The target was a DUF2787 domain-containing protein from Aeromonadaceae, possibly one domain of a longer chain. The site spanned strands, loops and a helical stretch, mixing aromatic and aliphatic side chains with some acidic ones.

Target sequence: MSNRDIALNWQGLSLPVSRQLAVCLTDLLNGHHPAWPQARAVTMNFRDPDYGPESGGFHPVEIRLQRQGNLWSLVYITDFSYVGMGDYAELAKEVDFDFSSQEGLVAYAHVVPLSELGEFYELWEGNFLTYLSLGVYAITVATG

The binder was a 112-residue nanobody, numbered sequentially here rather than by an antibody scheme.

Starting sequence: EVQLVESGGGLVQAGGSLRLSCVASGINIGGNPMAWYRQPPGNERDWVATIIGEFTLYADSVKGRFTVSRDNAKNTLYLQMNSLEPEDTATYYCWDAKAQIWGQGTLVTVSS

In silico complex, binder last:
């Protein structure tokens, strides 16, 4: 299956997903697609290997895509961070943009309609794309 | 010691206004997602408002009447409450979502 057969469906989304993000995700799909022509879902993980509760660093991000036919659609974008103090710090979902349910999670706990988070999403996405361009993440792409 | 301390509660007539404060000590709240909750007498604690940076979210029951804000120089979170109704009677709690700590609460009573 060639790169020309892969398309990301990013029209009609409740959030202002940028063309830059769509290109980045398409490039990641193309880099892994030849080994898995039957894949119907992928999960991408963006991890700063030095991120920790004491050291800080760049928050882990997970993006899931699902395929139907020749199109890939966003399922969710999740940003994680440590919550709690000292030895009790735990990694938790800080922000979740769930396109399948049309719900957003913010501040670890508050679920609101995804459509209310457009301005917040733009800020989040801008930061993510900046960090991606700086090469701070170890990126893995897994099927299923 | 890490603490959040609410103040500004009291008795107010319906239609009135109050401003609640939540002063943090032992931690810096700048940059943390912060929230207000309230617990009406005999009921569960309900979410009221959240602030993340300059972005704010409100429960439907308080939209247009309440405003959350903070002053990072004073390490203080605020809740401005206008057009108060008897249903707003509750103990109001400050919450730092990142540190996962609660304040001890301040009582607001709205009389009809």
């Amino acid at each position: 299956m060639s790169n020309r057969d892969i398309a990301l469906n990013w029209q009609g989304l409740s959030l202002p997903v940028s063309r830059q993000l769509a290109v980045c995700l398409t490039d990641l799909l193309n880099g892994h697609h030849p080994a898995w022509p039957q894949a119907r879902a992928v999960t991408m993980n963006f991890r700063d290997p030095d991120y920790g509760p004491e050291s800080g660093g760049f928050h882990p991000v997970e993006i899931r895509l699902q395929r139907q036919g020749n199109l890939w659609s966003l399922v969710y974008i999740t940003d994680f961070s440590y919550v709690g103090m000292g030895d009790y710090a735990e990694l938790a979902k800080e922000v979740d943009f769930d396109f399948s349910s049309q719900e957003g999670l913010v501040a670890y706990a508050h679920v609101v309609p995804l459509s209310e988070l457009g301005e917040f999403y733009e800020l989040w996405e801008g930061n993510f794309l900046t960090y991606l361009s700086l090469g701070v993440y170890a990126i893995t792409v897994a099927t299923g | 010691e890490v603490q959040l301390v609410e103040s500004g509660g009291g008795l107010v007539q319906a239609g009135g206004s109050l401003r609640l404060s939540c002063v943090a000590s032992g931690i810096n709240i700048g940059g943390n997602p912060m929230a207000w909750y309230r617990q009406p007498p005999g009921n569960e604690r309900d979410w009221v408002a959240t602030i993340i940076g300059e972005f704010t979210l409100y429960a439907d029951s308080v939209k247009g009447r309440f405003t959350v804000s903070r002053d990072n120089a004073k390490n203080t979170l605020y809740l401005q409450m206008n057009s108060l109704e008897p249903e707003d009677t509750a103990t109001y709690y400050c919450w730092d979502a990142k540190a996962q700590i609660w304040g001890q609460g301040t009582l607001v009573t709205v009389s009809s």

All structures and binding changes were computed, and none was checked by measurement. At the start, the binder's CDR2 residues I52 and F55 lay against target F120, while Y37, W47 and T50 gathered around target H110. CDR1 touched target A107, and CDR3 met target Y82, V83, G84 and Y108. Each step tested one mutation on the working design, the best found up to then.

The first step changed F to H at position 55, and the variant was predicted to bind less favorably than the starting design. This CDR2 phenylalanine had rested on target L117 and F120, whereas histidine gave no reliable pose. A smaller, polar ring probably suited that greasy helical surface poorly.

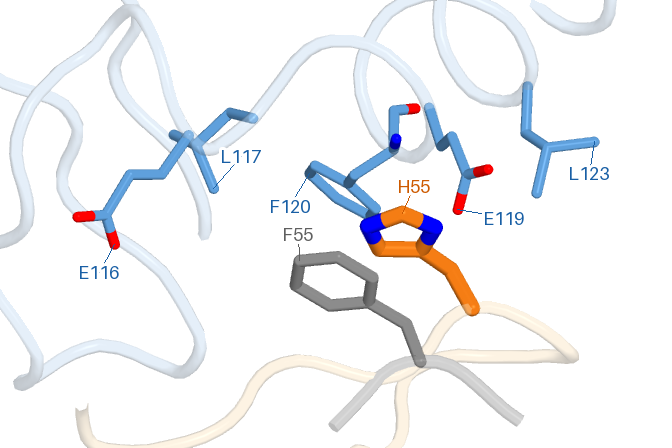
F to H at position 55 near target L117 and F120, with the old side chain gray, the new one orange and target residues blue. Throughout, dashed lines are the polar contacts of just the one model drawn; the text counts only contacts that most of the models share.

For E to G at position 54, predicted binding was higher, and the mutation was carried forward. Neither residue held a steady target contact, but binder P33 gained packing on target E94, and binder L57 on target H110. Glycine may have let CDR2 settle differently, or removed an unhelpful charge near an acidic surface.

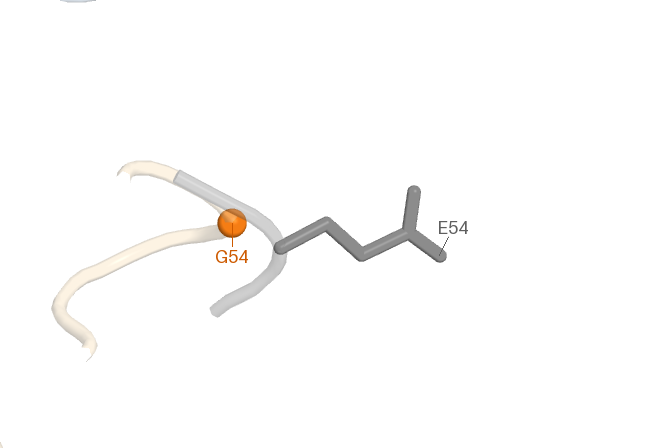
E to G at position 54, with no target residue close enough to be drawn.

F to H at position 55, retried with G54 present, looked like a large step backward in the predictions. Packing on target L117 and F120 again gave way to an uncertain pose, so the neighboring glycine had not made histidine acceptable.

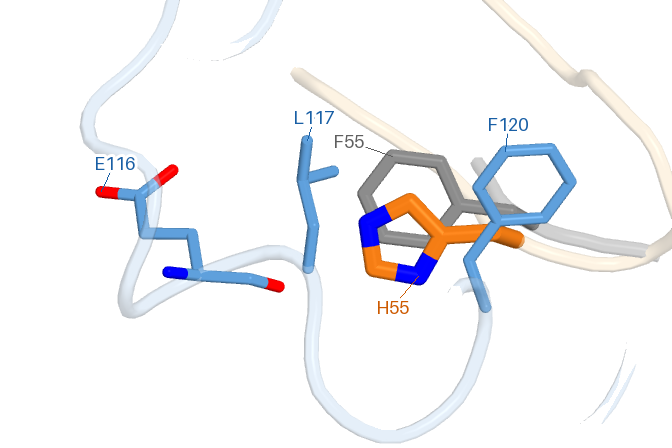
F to H at position 55 beside target E116, L117 and F120.

In simulations, the variant with P to W at position 33 was predicted to bind far less favorably than the working design. The CDR1 proline had nestled against target E94, A107 and Y108. With tryptophan the binder could not be placed confidently, perhaps because the indole was too bulky for that space.

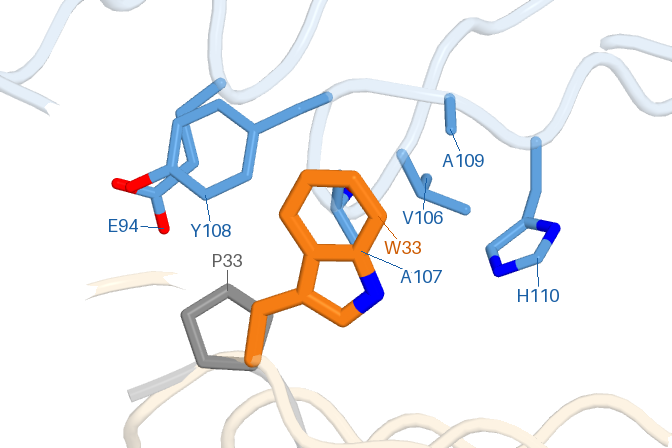
P to W at position 33, laid onto the earlier design's pose, near target E94, A107 and Y108.

For T to Q at position 50, computed binding was much lower. This CDR2 threonine had both hydrogen-bonded to target H110 and packed against it, while glutamine yielded no dependable complex. Although also polar, the longer side chain may not have fitted so close to the histidine.

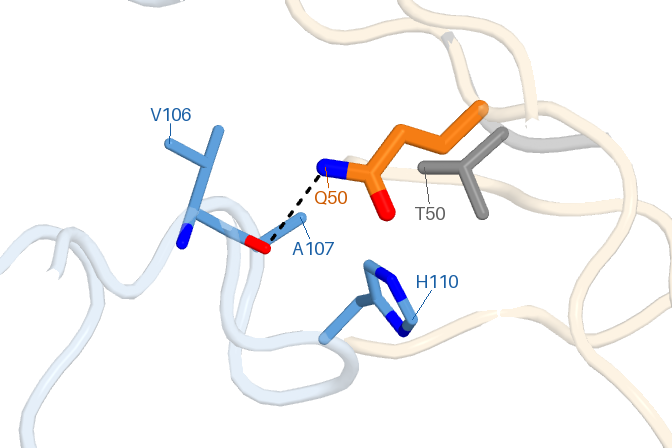
T to Q at position 50 beside target V106, A107 and H110.

G to A at position 53 looked like a step backward in the modelling. In CDR2, glycine had grazed target L123, and alanine only brushed L123 and F120. Meanwhile binder I52 lost target A107, and binder L57 lost target H110 and V112. The methyl group may have shifted the loop while offering little in return.

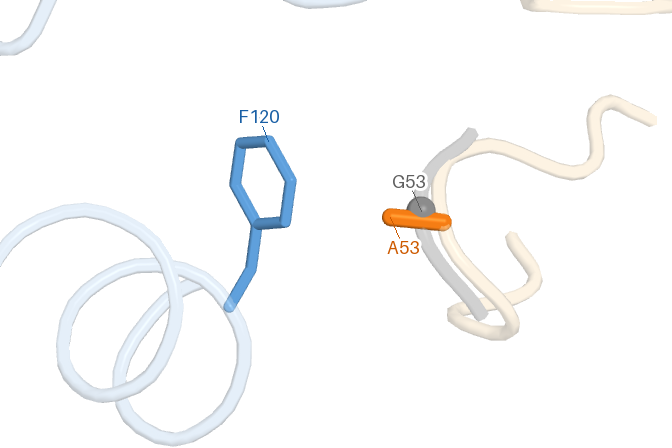
G to A at position 53 near target F120.

In simulations, Q to N at position 100 made predicted binding far less favorable. The CDR3 glutamine had lightly touched target V83 and G84, and the shorter asparagine skimmed only V83. Binder I52 traded target A107 for V106, binder W95 gained target A109, and binder L57 lost target H110. These mixed shifts did not explain so large a drop.

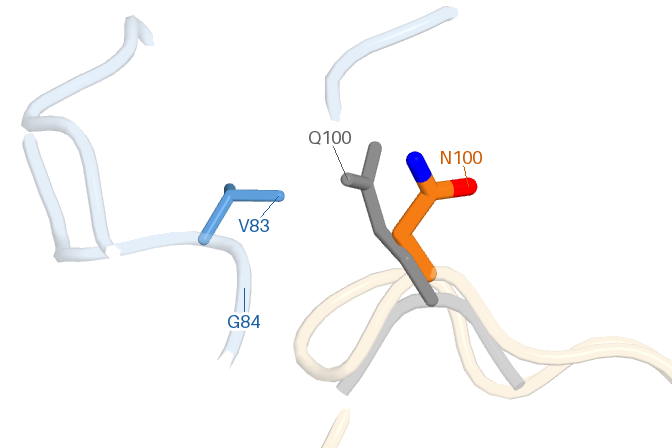
Q to N at position 100 beside target V83 and G84.

For A to I at position 99, predicted binding was higher, and the mutation joined G54 in the working design. Both residues at this CDR3 position packed on target M85. Isoleucine presumably covered more of the methionine's flexible, nonpolar side chain, improving an existing contact.

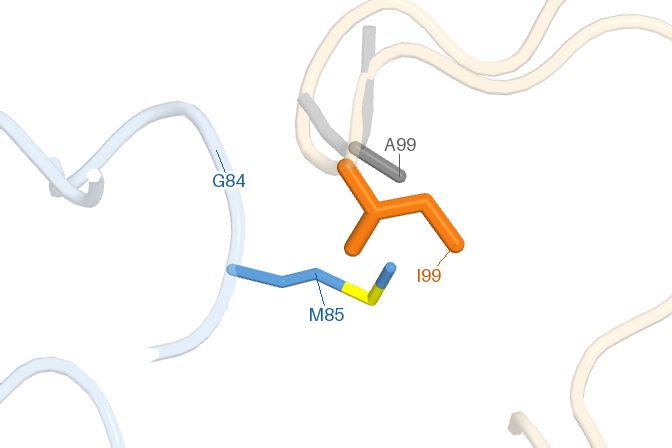
A to I at position 99 beside target G84 and M85.

I to V at position 52 came out of the calculations as a setback. Isoleucine had reached from CDR2 to target E94, A107 and F120, but valine kept only F120. Binder V2 picked up target M85 elsewhere, apparently too little to offset the shorter reach.

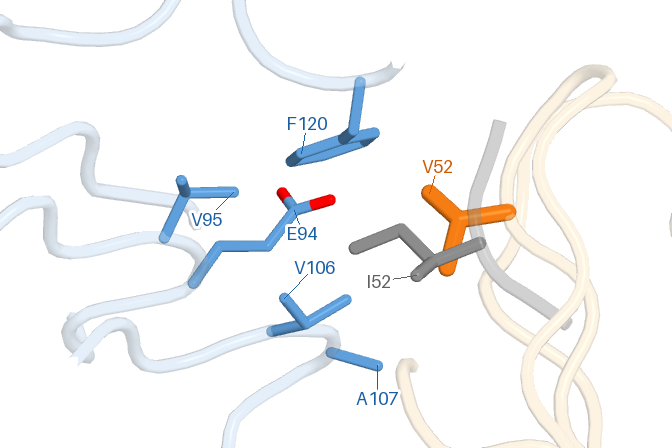
I to V at position 52 among target E94, A107 and F120.

The variant with P to F at position 33 was computed to bind far less favorably than the working design. Proline's fit against target E94, A107 and Y108 was replaced by an unreliable pose. As with tryptophan, this suggested too little room for an aromatic ring, or a need for proline's hold on the loop shape.

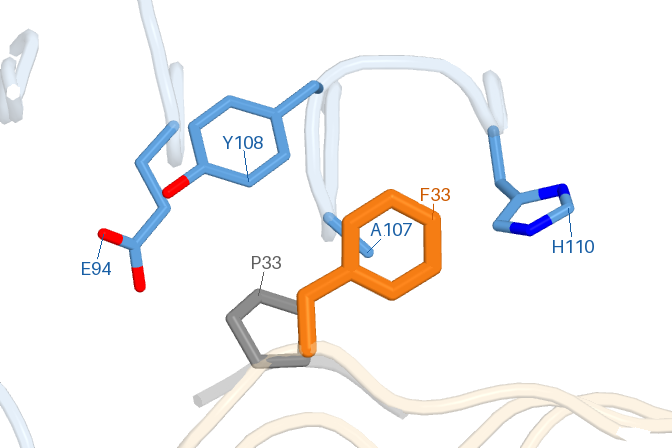
P to F at position 33, laid onto the earlier design's pose, near target E94, A107 and Y108.

For L to I at position 57, modelled binding was lower. Leucine, in CDR2, had packed on target H110 and V112, whereas isoleucine made only glancing contact with V106 and V112. The two are equal in size, so branching nearer the backbone was the likely problem.

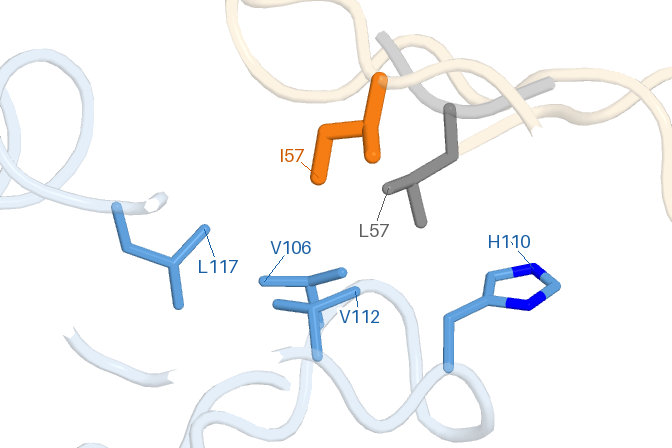
L to I at position 57 near target V106, H110 and V112.

L to V at position 57 looked like a major step backward in the predictions. Valine kept target V112 but not H110, and binder I52 lost target A107. Binder Y37 gained packing and a hydrogen bond with target H110, and binder K63 formed a salt bridge with target E116. These gains evidently did not compensate for a side chain that was both shorter and branched near the backbone.

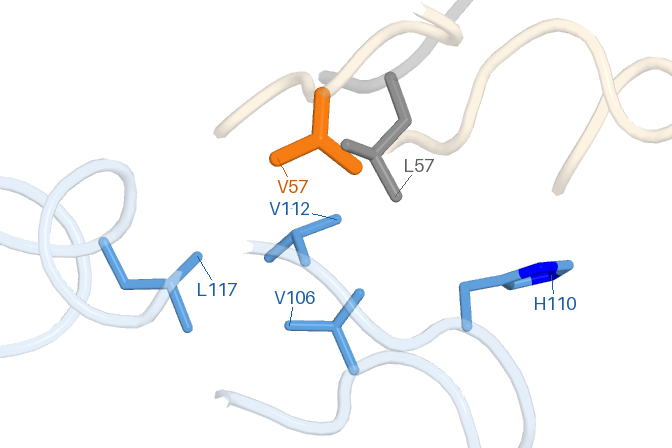
L to V at position 57 near target V106, H110 and V112.

In simulations, L to R at position 57 left expected binding far less favorable. Leucine's packing on target H110 and V112 gave way to no trustworthy arrangement. A long, charged side chain probably matched this largely nonpolar patch badly, even with target E116 nearby.

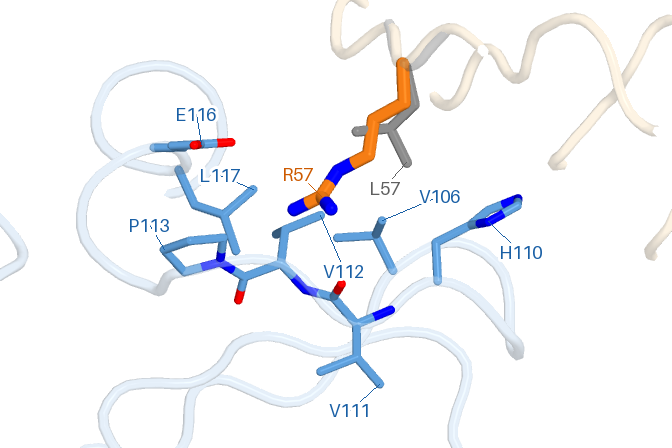
L to R at position 57, laid onto the earlier design's pose, near target H110, V112 and E116.

For I to K at position 52, predicted binding was much lower. Isoleucine had sat against target E94, A107 and F120, and lysine left the binder's placement uncertain. Pairing with E94 might seem attractive, but the cost of burying a charge beside F120 may have dominated.

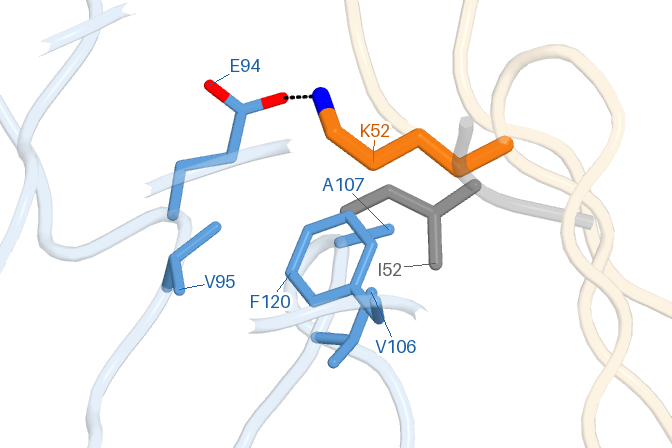
I to K at position 52 among target E94, A107 and F120.

I to P at position 52 also looked like a large setback in the modelling. No convincing pose replaced the packing on target E94, A107 and F120. Proline lacks isoleucine's reach and a backbone NH, so it may have both underfilled the site and distorted CDR2.

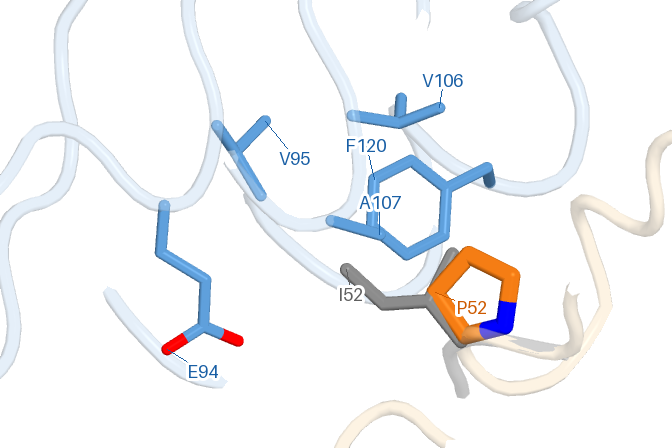
I to P at position 52, laid onto the earlier design's pose, near target E94, A107 and F120.

In simulations, the variant with G to Q at position 53 was predicted to bind more favorably than the working design, and replaced it. Glycine had no steady contact in that design, while glutamine hydrogen-bonded to target D79 and E94. Binder V2, I52 and F55 gained target M85, V95 and E119, respectively, although F55 lost target L117 and binder T50 lost its hydrogen bond and packing with target H110. Unlike alanine, glutamine could donate hydrogen bonds to the carboxylates, which plausibly paid for the rearrangement.

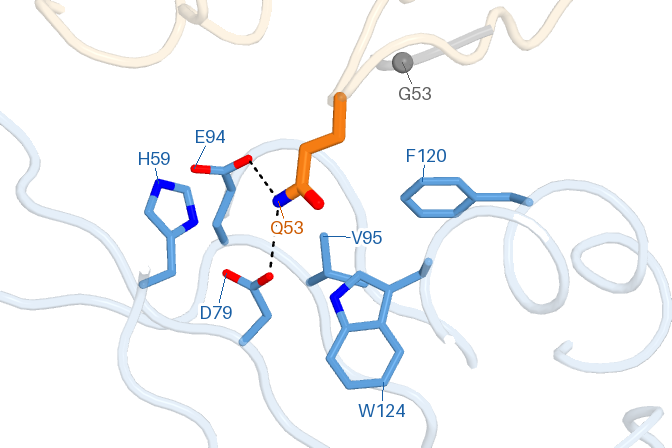
G to Q at position 53 near target H59, D79, E94 and W124.

The best design overall combined E to G at position 54, A to I at position 99 and G to Q at position 53. It was predicted to bind far better than the starting design, with a confidently modelled interface.

Final sequence: EVQLVESGGGLVQAGGSLRLSCVASGINIGGNPMAWYRQPPGNERDWVATIIQGFTLYADSVKGRFTVSRDNAKNTLYLQMNSLEPEDTATYYCWDAKIQIWGQGTLVTVSS

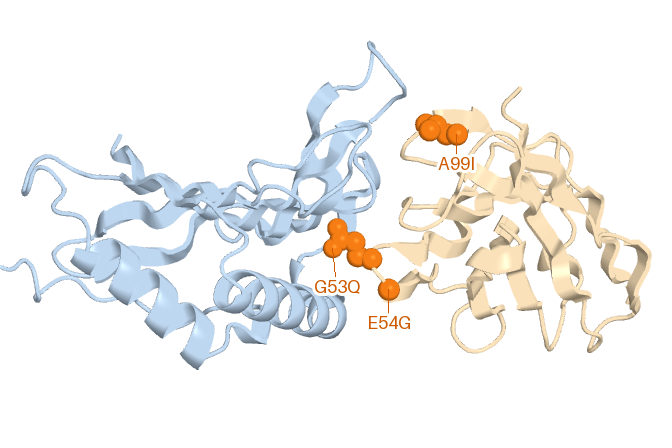
The whole final complex, with the target pale blue, the binder pale orange and side chains that differ from the start as orange spheres.

For this target, the predictions favored a closely fitted hydrophobic CDR2 with a polar anchor. Binder I52 covered target E94, V95, V106, A107 and F120, with F55 on the target helix at E119, F120 and L123, and L57 on target V106 and L117. Binder Q53 supplied a long, neutral hydrogen-bond donor for target D79 and E94, next to a glycine at 54. In CDR1, compact P33 fitted against target E94, A107 and Y108.

In CDR3, the models favored a larger aliphatic residue, I99, on target M85, which binder V2 and I27 also touched, and glutamine over asparagine at 100, beside target V83. Binder K98 hydrogen-bonded to the target backbone at Y82 and G84, A97 lay on target Y108, and W47 on target H110, though none of these was varied.

The predictions argued against aromatic bulk at binder position 33, glutamine at 50, alanine at 53 and histidine at 55. They also disfavored positive charge at 52 or 57, and even conservative replacements there, where the exact shapes of isoleucine and leucine appeared to matter.